Researcher: The target is the F subunit of a bacterial vacuolar H+-transporting two-sector ATPase: MDFYVIGDEHMVLGFGLVGIPGTIVSSGDQMLDEIKSVIEKNVKIIMVNERIADSVRDKIETMILKMDFPLVIEIPDRNGPLPDRKSLRELLKSSIGFSL

The starting minibinder is: MSGLSEKEKKELIEILIEKIGEIKIKIIMLILEDDSAEAKYELGKLNDELGDTMSKKDESLEIKIKKLKKIIKKLEKVYKKHKKIIKELNQ

Predicted complex (target, then binder):
Amino acid sequence: MDFYVIGDEHMVLGFGLVGIPGTIVSSGDQMLDEIKSVIEKNVKIIMVNERIADSVRDKIETMILKMDFPLVIEIPDRNGPLPDRKSLRELLKSSIGFSL
Amino acid sequence: MSGLSEKEKKELIEILIEKIGEIKIKIIMLILEDDSAEAKYELGKLNDELGDTMSKKDESLEIKIKKLKKIIKKLEKVYKKHKKIIKELNQ
């Protein structure tokens, strides 16, 4: 319902064909700027290209930390998931286990 | 298919694309529930395949319809697989 896509041309085209609006970006910095703009539109779910988001993931998380919305979902491109990327659950398991 | 005009083929393509959008939304909702890396990858791959299918200029509408139907079948399999996985995890 309230979706927005920020990613490469292929990602934006595929979701745009089914009526989900988006913006093509080519860098993490451009993605950050666009997320800031999209937040002002009261969108609930932002889908971002995983490869572009990788360099700015911590900044994205910090930006939305205190907000109920938007939710941000990272979507891999056709080349597959980034190597060595852990899920949030896996990251929490490795951080919380015996370090506390 | 051989009985459809070019206008009717374009209308069918719009219906198929609408169906694809419905299934994509259902898969996104599963991803919000379980954050499955495999579901994200499968959605992204099929989203790119849709873009490739619709951006080809020298392909007949009949071929595009066949490809769109195949994308729908793949998306339905993705949805059913991950819905079942989530159901089993909640048991």

Modeller: All structures and binding changes here are computed predictions, not laboratory measurements.

Researcher: Suppose Y41->E is introduced into the binder. What happens to binding?

Modeller: It is predicted to weaken. On helix 2, tyrosine covers the target's loop residues P76, G80 and P81. Glutamate reaches only P81, probably losing useful packing.

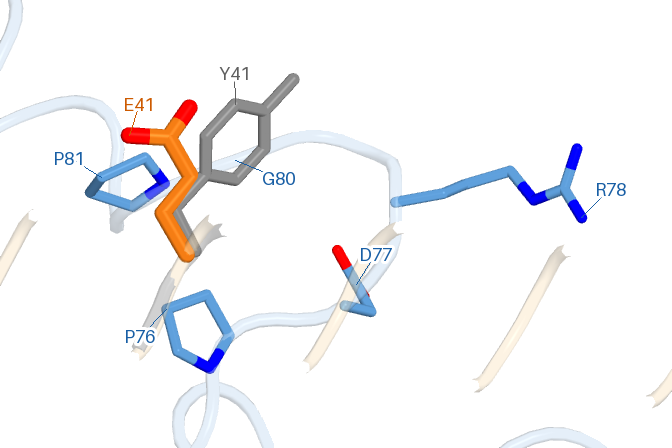
Y41->E beside target P76, G80 and P81, with the old side chain gray, the new one orange and target residues blue. Here and below, any dashes link polar atoms that lie close in one sampled model; the text goes by what most predictions agree on, which may be fewer bonds.

Researcher: Does I28->K reduce affinity?

Modeller: Yes, predicted affinity falls sharply, and no reliable binding position emerges. From helix 1, isoleucine rests against the target's F3 and M47, a greasy patch that probably cannot accommodate a charge.

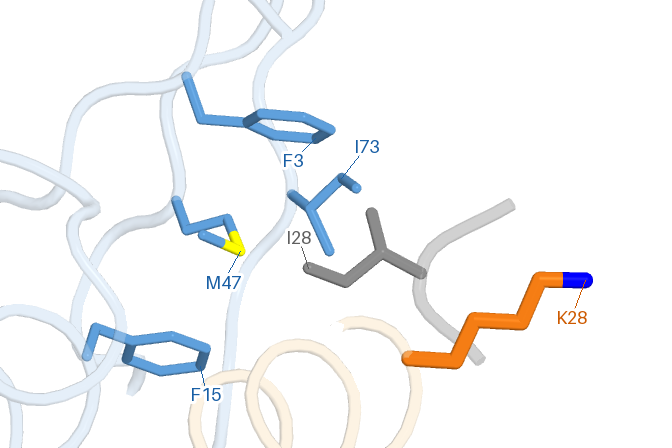
I28->K overlaid on the earlier pose, with target F3 and M47.

Researcher: After E33->R/K40->Y, does the binder attach better?

Modeller: No, much less well in the prediction, which leaves its placement uncertain. E33 on helix 1 has no stable contact, while K40 on helix 2 lies along the target's I73, I75 and P76. Tyrosine may fit poorly there, but either change could be responsible.

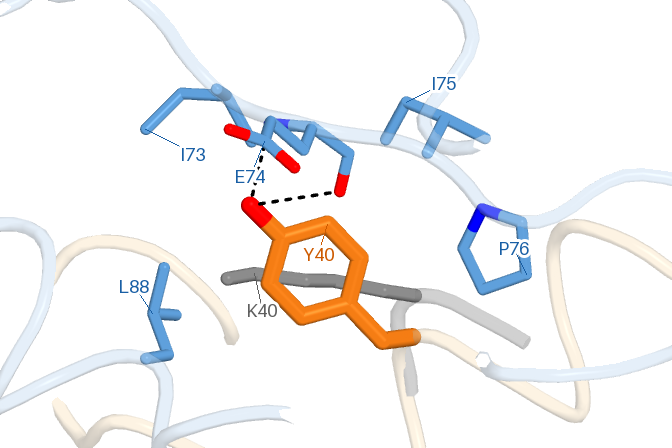
K40->Y beside target I73, I75 and P76.

Researcher: Does D34->S leave the target bound more firmly than the reference, our best design so far, does?

Modeller: No, about as firmly in the model, so the reference stays. Serine gives up helix 1's salt bridge to target R89, which therefore seems dispensable.

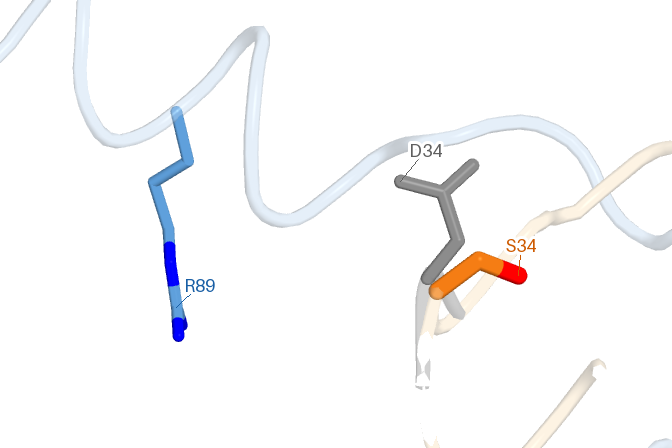
D34->S near target R89.

Researcher: Is binding lower or higher after L43->I?

Modeller: Far lower, as predicted, with no dependable binding arrangement. This helix 2 leucine presses against target F15. Isoleucine is similarly greasy but branches closer to the backbone, so shape probably matters.

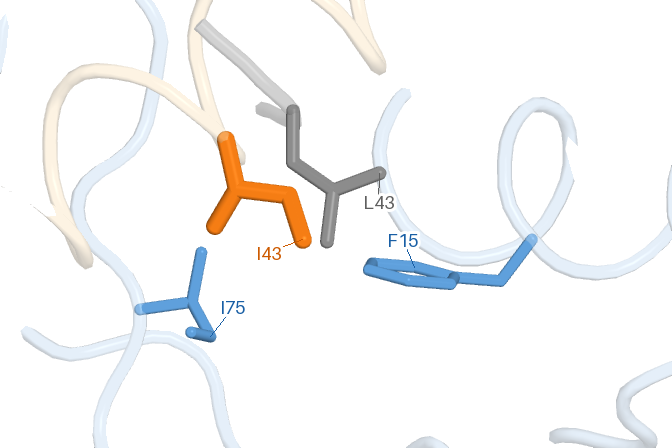
L43->I beside target F15 and I75.

Researcher: For I31->Y/D48->E, which way does binding move?

Modeller: Steeply downward in the prediction, without a convincing pose. I31 on helix 1 touches target I73. D48 on helix 2 packs against target R78, forming a salt bridge and a hydrogen bond to its backbone. Both replacements are larger and might crowd the interface, but their effects cannot be separated.

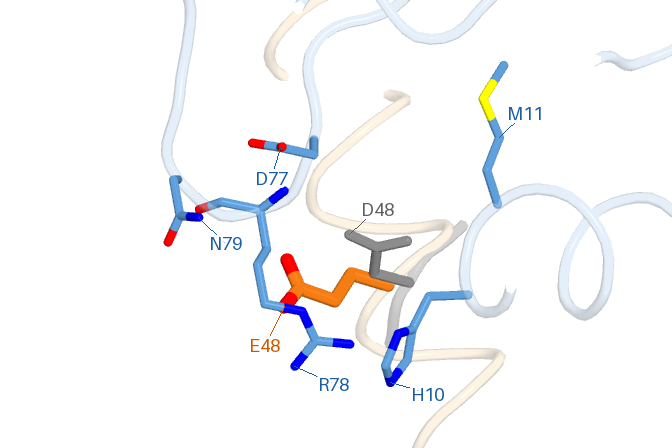
D48->E overlaid on the earlier pose, with target H10 and R78.

Researcher: Suppose the binder carries I20->T. What happens?

Modeller: Binding is expected to weaken. Either side chain on helix 1 only grazes target V18, but other contacts shift. Binder I17 moves from V18 to L17, K24 and Y41 lose packing, D52 gains target H10, and D48 nears the like-charged target D8. The effect may be indirect.

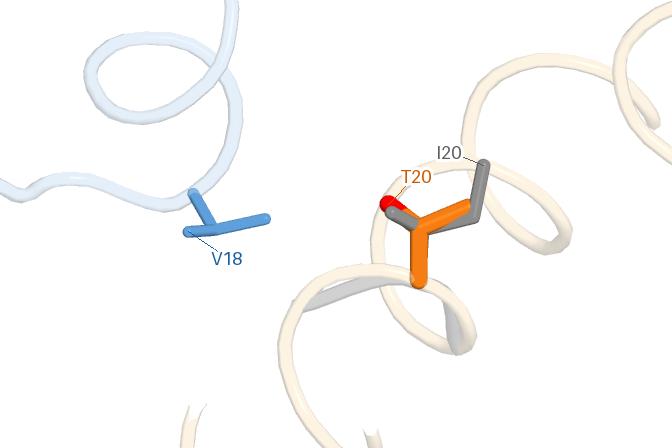
I20->T near target V18, with the old binder overlaid on the new pose.

Researcher: Does L50->I reduce affinity?

Modeller: Yes, computed affinity drops greatly. Leucine on helix 2 nestles against G14 and L17 of a target helix. Isoleucine only brushes L17, suggesting that its shape fills this spot poorly.

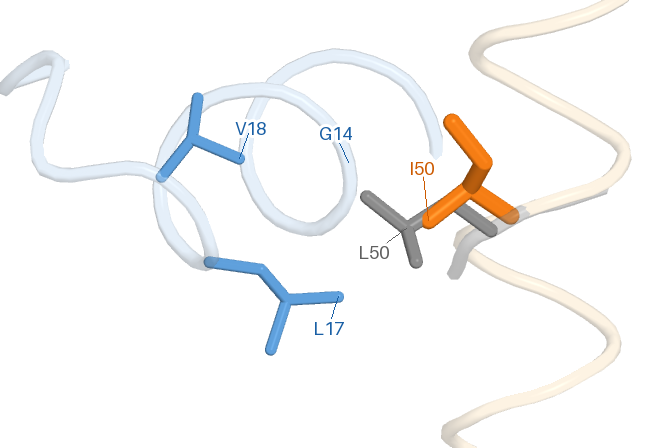
L50->I beside target G14, L17 and V18.

Researcher: Does the binder attach better after K40->F/M54->V?

Modeller: No, it is predicted to attach far less well, with no trustworthy placement. A ring again replaces the flexible lysine, and short valine may miss target L17, which M54 reaches from helix 2. Either could contribute.

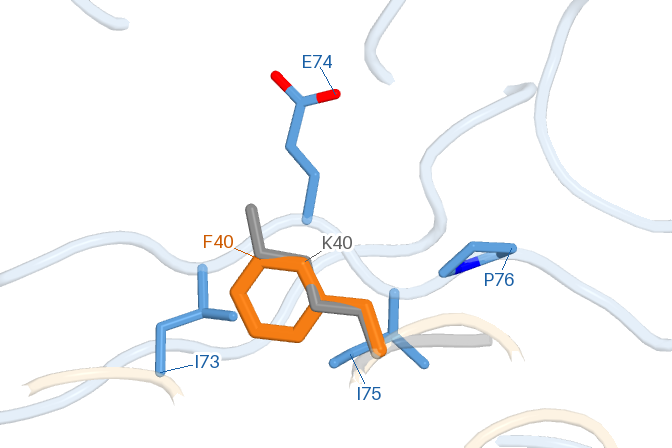
K40->F overlaid on the earlier pose, with target I73, I75 and P76.

Researcher: Does S55->E hold the target more firmly than the reference?

Modeller: No, the modelled grip is about equal, and the change is not kept. On helix 2, glutamate packs against target L13, which serine only skims, but also approaches the negative target E9. These effects may cancel.

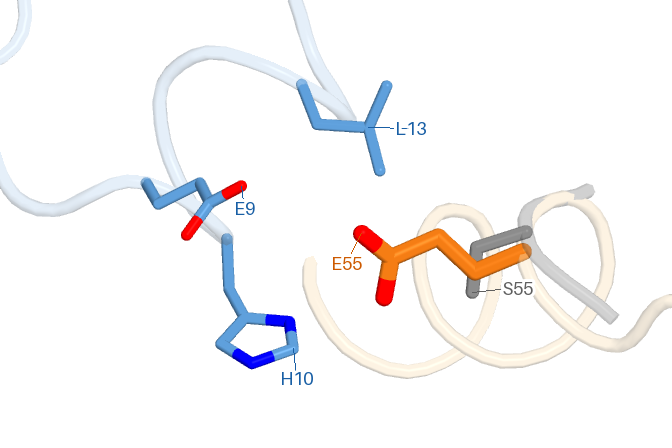
S55->E beside target E9 and L13.

Researcher: Is binding lower or higher after D34->N?

Modeller: Predicted binding is much lower. Asparagine loses the salt bridge to target R89, but so does serine, at no evident cost. The contacts do not explain the difference.

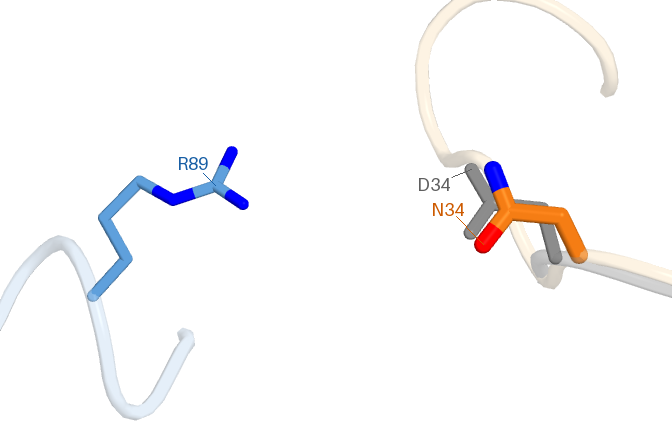
D34->N near target R89.

Researcher: In which direction does E14->K move binding?

Modeller: Upward: predicted binding improves, and this candidate becomes the reference. Neither residue at this helix 1 position makes a lasting target contact. The charge reversal might act at long range or within the binder.

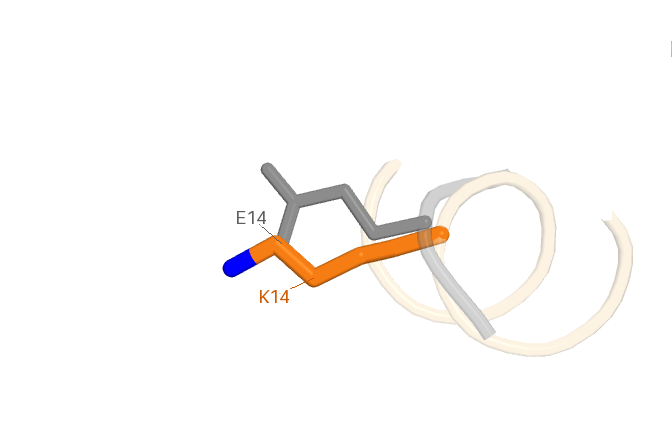
E14->K, with no target residue close enough to draw.

Researcher: Suppose L50->I goes into this new reference. What happens?

Modeller: Binding is again predicted to weaken greatly. Packing against target L17 dwindles to a light touch, and a new contact between binder I17 and L17 apparently cannot compensate.

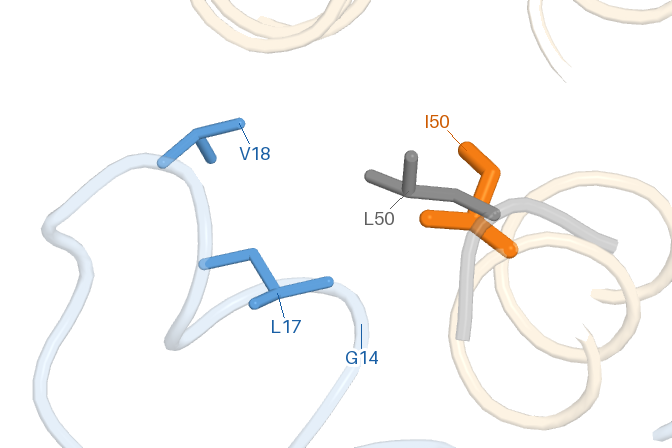
L50->I with target G14, L17 and V18.

Researcher: Does M54->E reduce affinity?

Modeller: Yes, predicted affinity falls a long way. Glutamate scarcely meets target L17, whose nonpolar surface probably suits methionine better. Binder I17 gains L17, but K40 loses target I75, D48 nears target D8, and target R78 loses its hydrogen bond with D48 and salt bridge with D52.

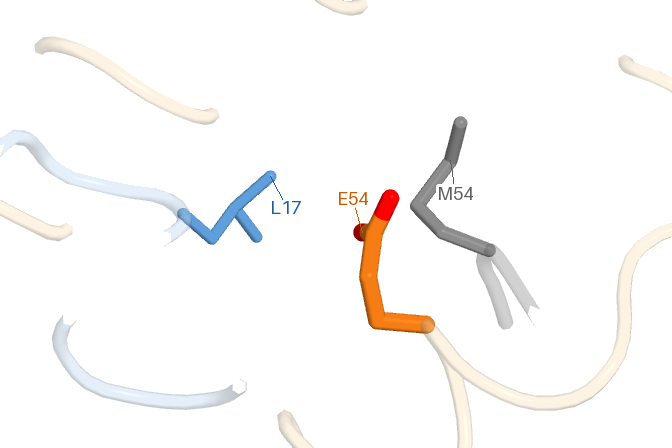
M54->E beside target L17.

Researcher: Does the binder attach better after M29->E/N47->F?

Modeller: No, far less well in the model, which finds no credible pose. M29 on helix 1 only grazes target M1 and F3. N47 on helix 2 packs against target G14 and F15 and hydrogen-bonds to the backbone of M11 and F15. Phenylalanine's side chain cannot make those bonds, a plausible cause, though the change is not isolated.

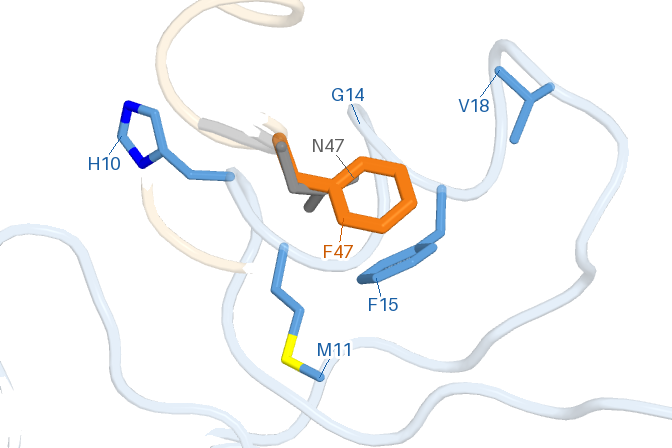
N47->F overlaid on the earlier pose, with target M11, G14 and F15.

Researcher: Does D48->L hold the target more firmly than the reference?

Modeller: Yes, more firmly by prediction, making this the new reference. Leucine gives up the salt bridge and hydrogen bond to target R78, but still packs against it and adds target H10. Nonpolar packing may be worth more here, and removing the charge could avoid repulsion from target D8.

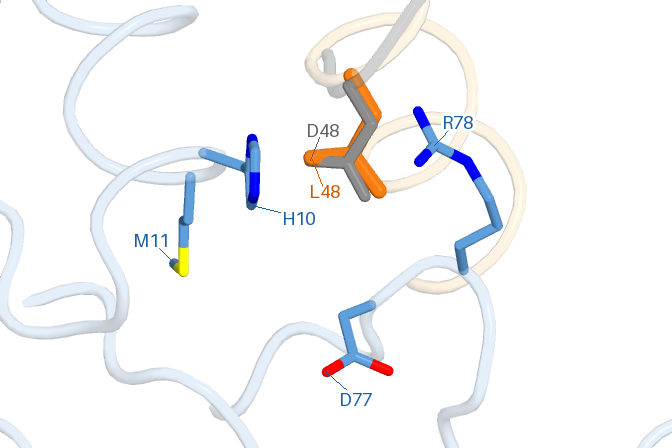
D48->L beside target H10 and R78.

Researcher: Is binding lower or higher after K24->M/Y41->E?

Modeller: It is predicted to be higher, and both changes join the reference. On helix 1, methionine loses lysine's hydrogen bond to the target's G14 backbone, keeps F15 and adds V18. Binder L50 also regains G14. Position 41 trades target P76, by now tyrosine's only partner, for P81. Y41->E alone is unfavorable in the starting design, so methionine's nonpolar packing may drive the gain, but the background differs and neither change can be credited separately.

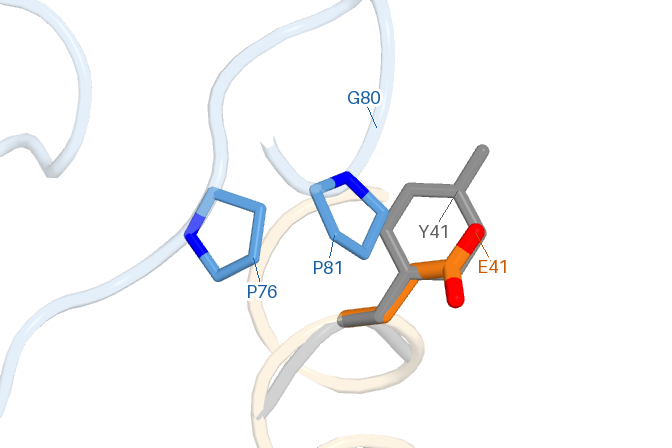
Y41->E with target P76, G80 and P81, the old binder overlaid on the new pose.

Researcher: Which way does binding move with N90->Y?

Modeller: Predicted binding stays about level, so the reference stands. Neither residue, near the end of helix 3, holds a steady contact with the target.

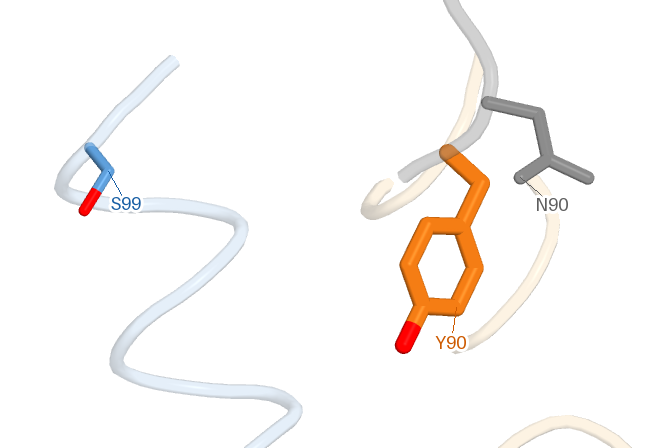
N90->Y near target S99.

Researcher: Which design is best overall?

Modeller: The one carrying E14->K/K24->M/Y41->E/D48->L. It is predicted to bind far better than the start, with a confidently modelled interface.

Its sequence is: MSGLSEKEKKELIKILIEKIGEIMIKIIMLILEDDSAEAKEELGKLNLELGDTMSKKDESLEIKIKKLKKIIKKLEKVYKKHKKIIKELNQ

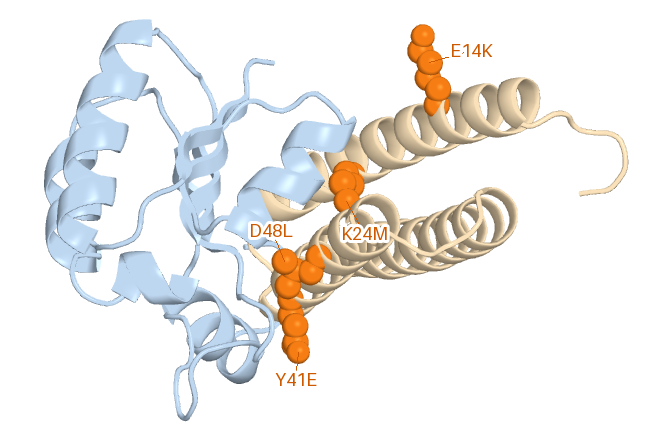
The final complex, with the target pale blue, the binder pale orange and changed side chains as orange spheres.

Researcher: What does this target want from a binder?

Modeller: The predictions favor two helices presenting well-fitted nonpolar side chains. Binder I25, I28, I31 and L32 cover the target's strand residues F3, I45, M47, L71 and I73, with the chain of K40 along I73 and I75. Binder I17, M24, L43, L50 and M54 cover the target helix around G14, F15, L17 and V18.

The favored polar contacts are N47's backbone hydrogen bonds and D52's salt bridge to target R78, though neither position is tested alone. Leucine is preferred to aspartate at 48, and lysine to glutamate at 14, away from the interface.

The predictions argue against charges at 28 and 54, isoleucine at 43 and 50, threonine at 20 and asparagine at 34. Aromatic rings at 31, 40 and 47 are suspect too, but appear only in paired changes.